# Minibinder design against a family IA HAD hydrolase

The target was a family IA HAD hydrolase from leotiomyceta, possibly a single domain of the protein.

Target sequence: MPLKFIFFDCDNTLALSEDLAFYGCADLVNQILSAKNVPERFTSETLIANFIGHTFRSIIVSLQQQHGFSLTPEELRAYIKMEEERVIAQFTEQGRPTDGSLQVFEKLYAVGGYQLAVVSSSAIDRIRASLAKTGHDKYLSSRSVYSAASSLPYPTPKPNPAIYLYAMEDLKANPNECVAVEDSISGCRAAVQAGIPTIGYVGAYHTDMKRYEMVHQLVDAGCQAIMWDWGQFENCLQDMYPFETCHCGLI

Starting binder: MKLELAFILARNADGKAVVYDFDDLSEEDQAEVRRAIEEMERADDPSGSRAITLSGRRVRINAKRIE

Structure prediction before any mutation:
Amino acid sequence: MPLKFIFFDCDNTLALSEDLAFYGCADLVNQILSAKNVPERFTSETLIANFIGHTFRSIIVSLQQQHGFSLTPEELRAYIKMEEERVIAQFTEQGRPTDGSLQVFEKLYAVGGYQLAVVSSSAIDRIRASLAKTGHDKYLSSRSVYSAASSLPYPTPKPNPAIYLYAMEDLKANPNECVAVEDSISGCRAAVQAGIPTIGYVGAYHTDMKRYEMVHQLVDAGCQAIMWDWGQFENCLQDMYPFETCHCGLI
Amino acid sequence: MKLELAFILARNADGKAVVYDFDDLSEEDQAEVRRAIEEMERADDPSGSRAITLSGRRVRINAKRIE
């Protein structure tokens, strides 16, 4: 079957985004601590150092336990909404593409015959803000953005395959016509469990030591190919589709 | 450009990936990997990626730039 659909994760695959989310949140965490008469304060850097990998809700739960304060459900909902707005503002102002990903989008679009889609665990407004700032949205139909947080009846994040299954159903795509690109263990597991051949991308990780670790982790998660940078994307496709004839200009 | 080996990826018959450790390769296979990297350097290959054969098995050599 010829390749027709390419599914891309957004965060740290197309857009450099994890650190930016923390830069949007440190001031808000400090507002909560101030309102609860807690003297501790964070910079973005110290927030990252203490809480990398945590959601905003998880950070707040941790601080409540550590300092003995509580938020009402209404307060928590309000702060979560404020966090979402600030993160979107940060991506709109400071968002940047991963090195080389726009060039790959541009080439795939120019060759034609592929439908590009974004499949992400993030909320839809965050995804759209990122893609607009980075410029990837120029190569996407507005309907080809799928959010595990916003596009499903219930938020069902990766590693659950639900958002990939939903995207394939909406596009009428068979798994053997699809390839996915993911940077995370949970994302790779979601795509692989949906039956989609998956490329792991490690180039957005901050150090070579972490990139080496993630090569192994993403292979273990079921990725069939790994790329160190976006310049290797075509080589990944060649390895995954070695018997394809030339109906596809990339393979 | 100057390149350093990042990783080596092999694929088994069902398409599943396996990472090869350079240090576990035979001397002959290590020499083939070095040759592939040197060929990429001479060609200024922007991908830093090359398919080669090691002991009858096709693998992908992935390199990173080190300036």

All structures and outcomes here were computed, and none rests on a binding measurement.

## The binder's first two strands

Variant 1 carried A17L. In the binder's second strand, A17 lay against target V219 and Q224. The edit was predicted to be neutral for binding, and the starting design remained the current lead. Leucine kept both neighbours and reached target A225, while binder L9 shifted from A225 to I226. The larger side chain seemed to fit, but may only have redistributed the packing.

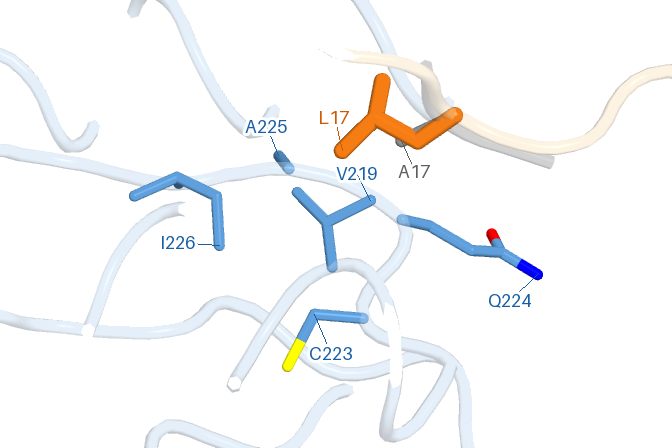
A17L near target V219, Q224 and A225, with the old side chain in gray, the new one in orange and target residues in blue. In every panel, a dashed line is a polar contact in that particular model; the text goes by what most predictions agree on, which may be fewer bonds.

Variant 2 combined E4F and V18I. Binder E4, in the first strand, only grazed target Y212, and V18, in the second, grazed target V219. Together the edits had no appreciable effect on predicted binding and were not kept. Neither new side chain held a steady contact, so the added hydrophobic bulk apparently had nothing to bury against.

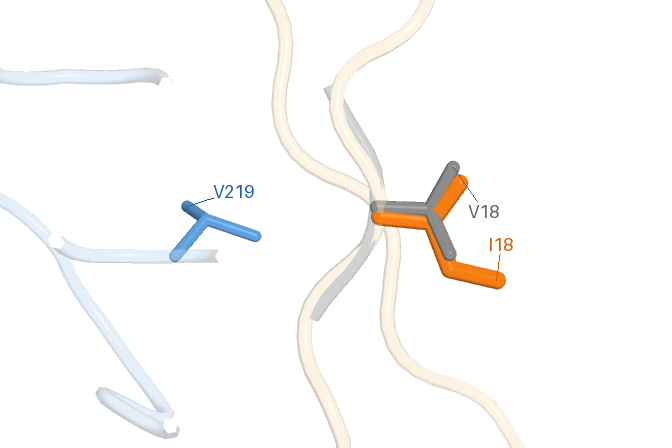
V18I beside target V219.

## Around target D208 and Y212

Variant 3 introduced K64E in the fourth strand. Binder K64 formed a salt bridge with target D208, hydrogen-bonded to Y212 and rested against W228. With this edit, the binder was expected to bind less strongly, and the lead stood. Glutamate still touched W228 but lost the polar contacts and placed a negative charge near D208. Exchanging attraction for repulsion was the likely cost.

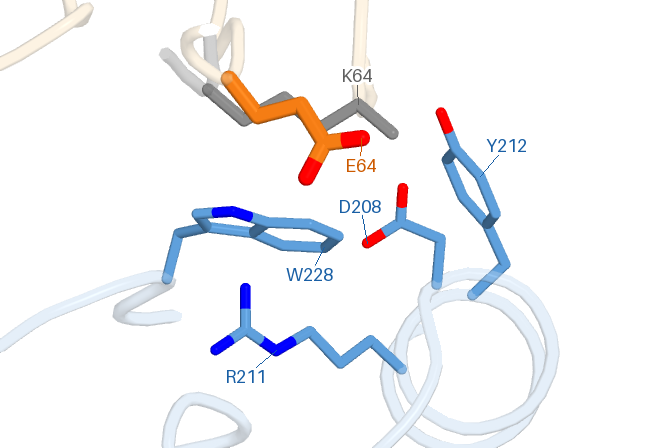
K64E with target D208, R211, Y212 and W228.

Variant 4 paired K64E, at the same D208 site, with R11S. In the first strand, binder R11 hydrogen-bonded to the backbone and side chain of target Q224 and lay against D239 and M240. Versus the current lead, this variant was probably the weaker binder, and it was dropped. Serine scarcely reached Q224. E64 found a salt bridge with target R211 and a hydrogen bond to W228, but remained near D208. Since K64E was unfavorable alone, the effect of R11S stayed uncertain.

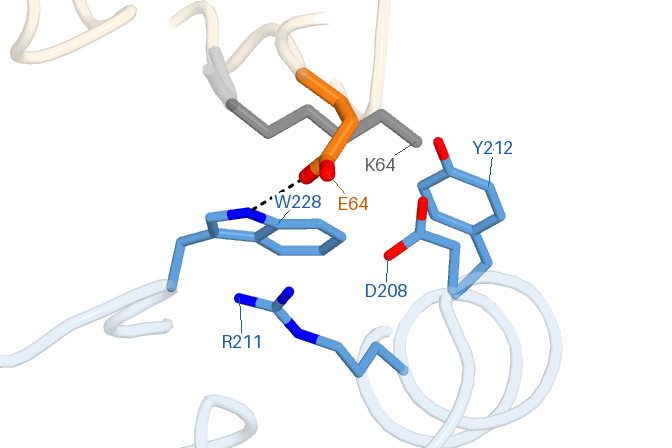
K64E, from the variant that also carried R11S, with target D208, R211, Y212 and W228.

Variant 5 carried D21E, at a binder loop residue with no steady target contact. The edit was predicted to stabilize binding, and this variant became the current lead. Glutamate hydrogen-bonded to target Y212 and H216, probably because its extra methylene brought the carboxylate within reach of that helix. Binder R58 also gained a salt bridge with target D239, though this had appeared in variants 2 and 4 without an overall gain.

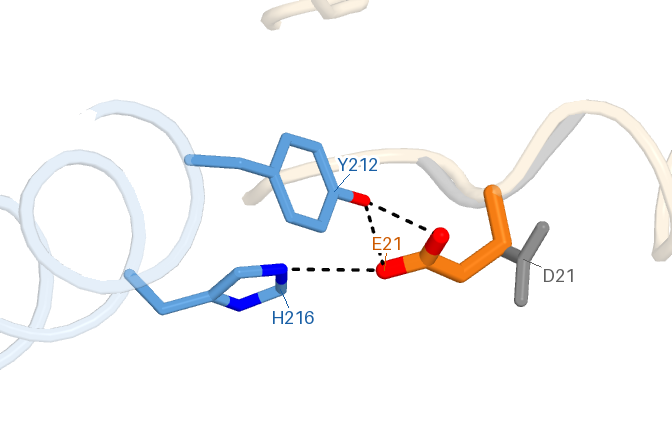
D21E with target Y212 and H216.

## Target H216 and the polar patch from D229 to D239

Variant 6 combined V19P and R60Q. Binder V19, in the second strand, sat against target H216 and V219. R60, in the fourth, lay along target N235 and formed a salt bridge with D239. When introduced into the lead, the pair severely impaired predicted binding and was discarded. Proline retained valine's neighbours, whereas glutamine hardly touched D239, which paired with binder R11 instead. The lost charge at position 60, strain from a proline in a strand, or both could have been responsible.

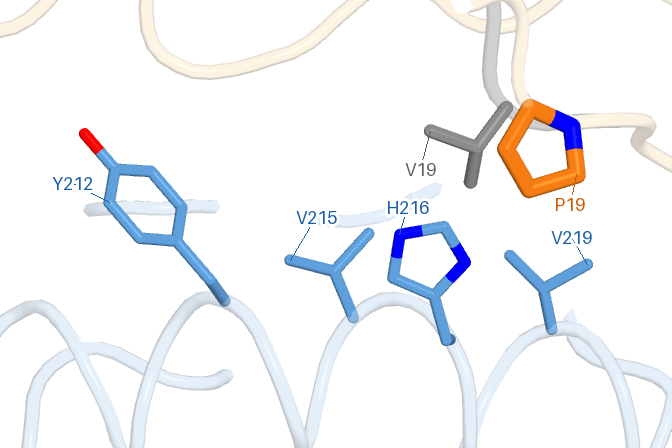
V19P with target Y212, V215, H216 and V219.

Variant 7 carried D44G and G48K, both in a binder loop. D44 had no steady target contact, and G48 only brushed target Q232. So edited, the binder was expected to bind more strongly, and both edits were carried into the new lead. K48 formed a salt bridge with target D229, and its backbone hydrogen-bonded to Q232. G44 made no steady contact, and binder E4 now sat near the like-charged target D208. The lysine offered a plausible explanation, but glycine could also have changed the loop's shape, and neither edit was tried alone.

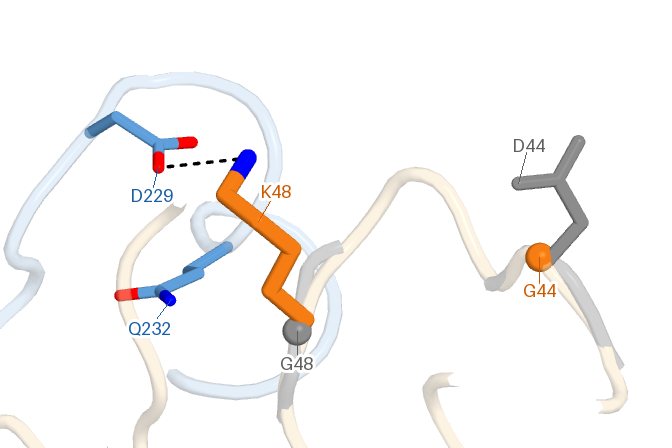
G48K and D44G, with target D229 and Q232.

## The hydrophobic centre and its surroundings

Variant 8 introduced F7Y in the first strand. Binder F7 nestled among target Y212, V215, I226 and W228. Against the current lead, this variant was probably a far weaker binder, and it was not kept. Tyrosine retained those neighbours and added hydrogen bonds to the backbone of I226 and W228, while binder K48 lost its backbone bond to target Q232. The new bonds would have suggested a gain. One inference was that a hydroxyl crowded this largely nonpolar site or was costly to bury there.

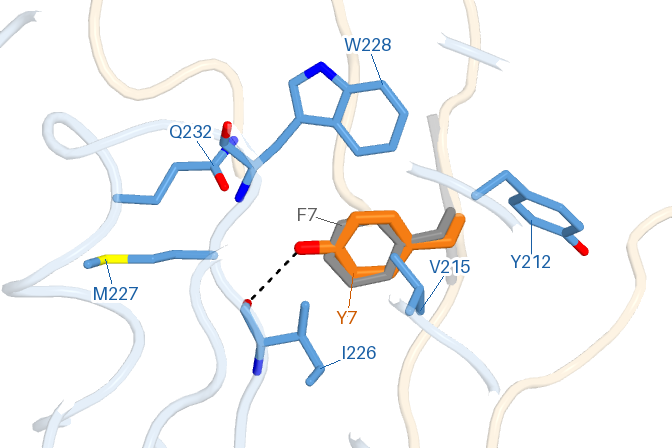
F7Y among target Y212, V215, I226 and W228.

Variant 9 combined L9A and R60K. Binder L9, in the first strand, covered target A225, and R60 engaged target N235 and D239. The pair was predicted to be strongly destabilizing for binding and was set aside. Alanine lost steady contact with the target. Lysine kept the D239 salt bridge and hydrogen-bonded to N235, although binder R58 lost its own bridge to D239. Lost hydrophobic packing and a rearranged charge network were both plausible causes, and this variant could not separate them.

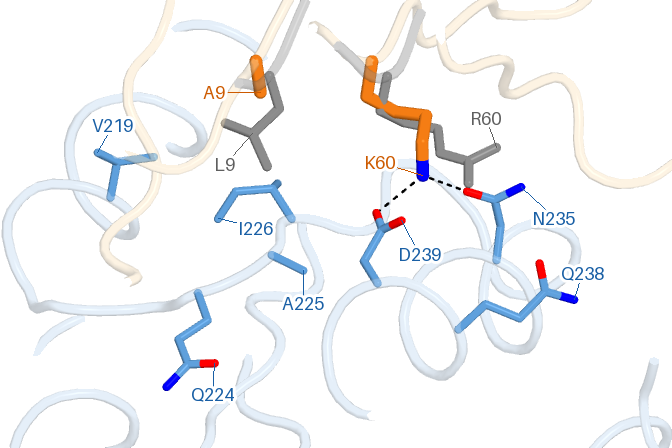
R60K and L9A, with target A225, I226, N235 and D239.

## A binder loop and the region around target Q224

Variant 10 carried S26P, at a binder loop position without a steady target contact. In the model, the edit left binding essentially unaffected, and the lead was unchanged. Proline made no steady contact either, and the loop apparently tolerated its rigidity.

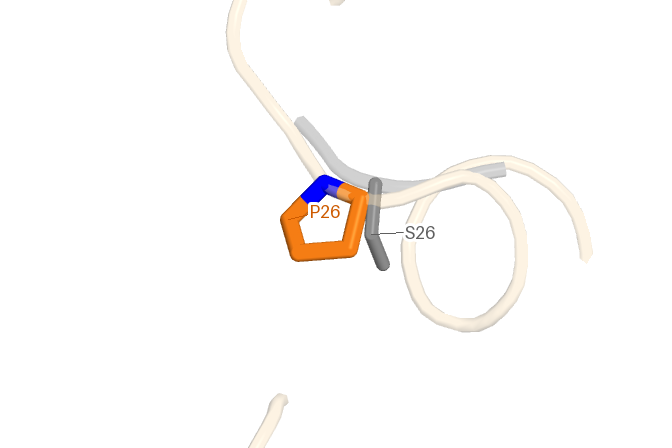
S26P, with no target residue close enough to be drawn.

Variant 11 introduced L9P, replacing the binder strand residue that lay against target A225. With this edit, the binder was expected to bind far less strongly, so leucine stayed. The complex could not be modelled with confidence. Proline lacks a backbone NH and fits poorly in a sheet, so it may have distorted the strand carrying binder F7 and R11, besides removing leucine's packing.

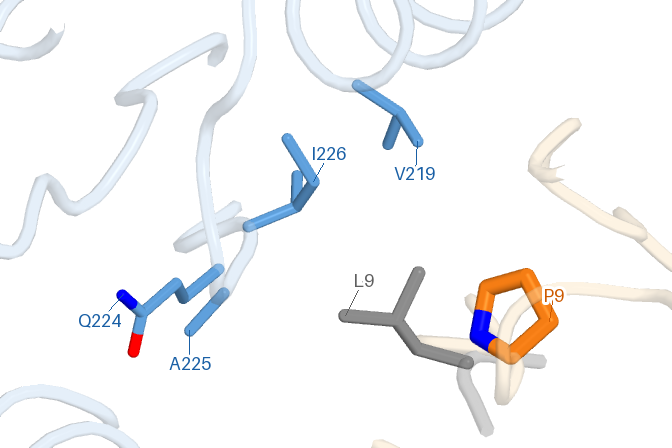
L9P near target V219, Q224, A225 and I226.

Variant 12 combined R11W and K48H. Binder R11 hydrogen-bonded to target Q224, while K48 paired with target D229 and bonded through its backbone to Q232. Compared with the current lead, this was probably an equally good binder, and it was not adopted. Tryptophan preserved the bond to the Q224 backbone and leaned on target D239, while histidine only skimmed Q232. Either the D229 salt bridge was dispensable or the tryptophan offset its loss.

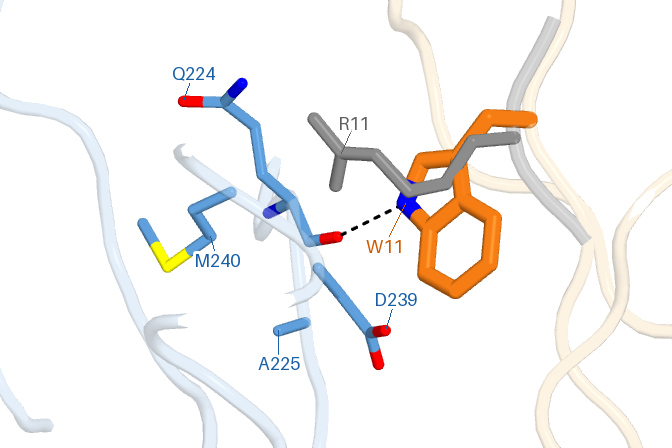
R11W with target Q224, A225, D239 and M240.

Variant 13 carried G15Y. Binder G15, in the second strand, had no steady target contact. The edit was predicted to destabilize binding greatly and was rejected. No reliable binding arrangement emerged, so contacts could not explain the result. Glycine may have permitted a backbone conformation that tyrosine disfavored, or the ring may have lacked room.

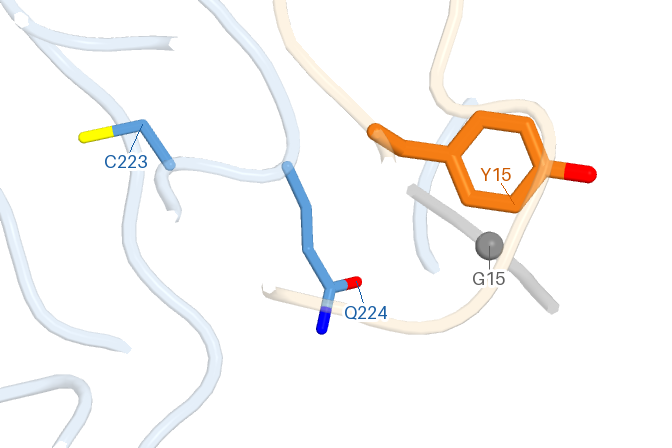
G15Y laid onto the earlier design's pose, near target C223 and Q224.

## The flanking helices and target W228

Variant 14 reversed charges with E21K and R60D. Binder E21 hydrogen-bonded to target Y212 and H216, and R60 contacted target N235 and paired with D239. Introduced together, the edits sharply impaired predicted binding, and neither was kept. The binder could not be placed confidently on the target. Lysine could not accept hydrogen bonds as glutamate had, and aspartate would probably have repelled D239, but their separate costs were unknown.

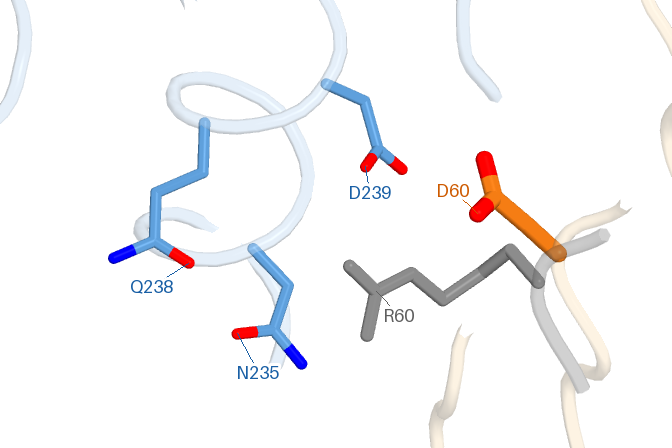
R60D with target N235, Q238 and D239.

Variant 15 introduced A6E in the first strand, where binder A6 rested on target W228. The edited binder was expected to bind much less strongly, and the lead was retained. Glutamate still touched W228 and hydrogen-bonded to it, but binder K64 lost contact with that ring and K48 lost its backbone bond to target Q232. The new hydrogen bond probably did not repay the cost of partly burying a charge.

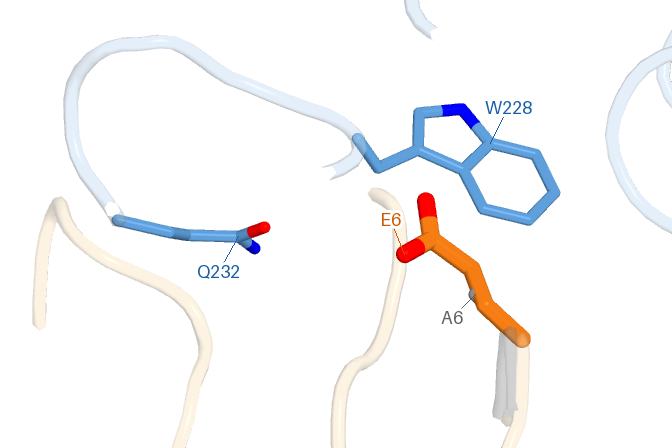
A6E with target W228 and Q232.

Variant 16 carried A6V, replacing the same alanine against target W228. Versus the current lead, it was probably just as good a binder, and alanine was kept. Valine maintained the contact with W228. Binder K64 again lost touch with the ring, suggesting that glutamate's charge or length, more than this displacement, had been the problem in variant 15.

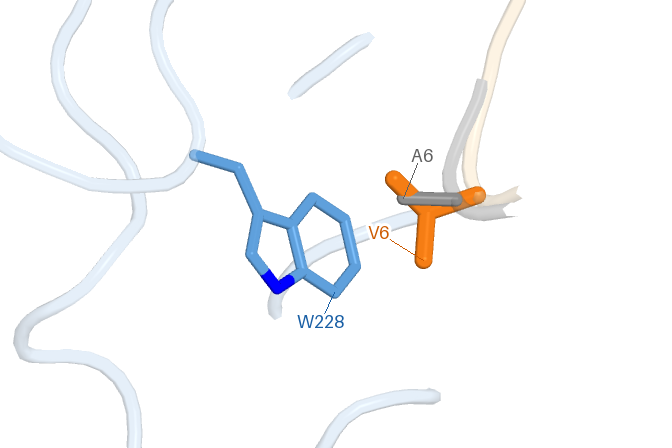
A6V with target W228.

## What the target wants from a binder

The best design was variant 7, carrying D21E, D44G and G48K. It was predicted to bind far better than the starting design, with a confidently modelled interface.

Final binder: MKLELAFILARNADGKAVVYEFDDLSEEDQAEVRRAIEEMERAGDPSKSRAITLSGRRVRINAKRIE

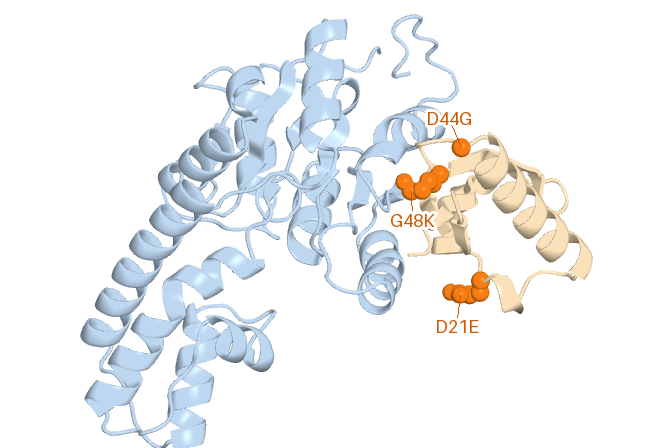
The whole final complex, with the target in pale blue, the binder in pale orange and the side chains that differ from the start as orange spheres.

The predictions favored a nonpolar centre on the binder's strands: phenylalanine at position 7 against target Y212, V215, I226 and W228, and alanine or valine at position 6 against W228. Binder L9 covered target A225, and V19 covered H216 and V219, although neither side chain's contribution was cleanly isolated. Position 17 accepted alanine or leucine.

Around that centre, they favored binder E21 reaching target Y212 and H216, and a positive K64 facing target D208. Binder R60 at target D239 appeared worth keeping, though it was only ever changed alongside another edit. K48 near target D229 helped in combination with G44, but its salt bridge was not shown to be essential. At position 11, both arginine and tryptophan bonded to the target's Q224 backbone.

The predictions disfavored a hydroxyl on binder residue 7, glutamate at 6 or 64, proline in the contacting strands, and tyrosine in place of G15. Added hydrogen bonds coincided with a predicted gain at the rim of the interface and with large predicted losses in its hydrophobic centre.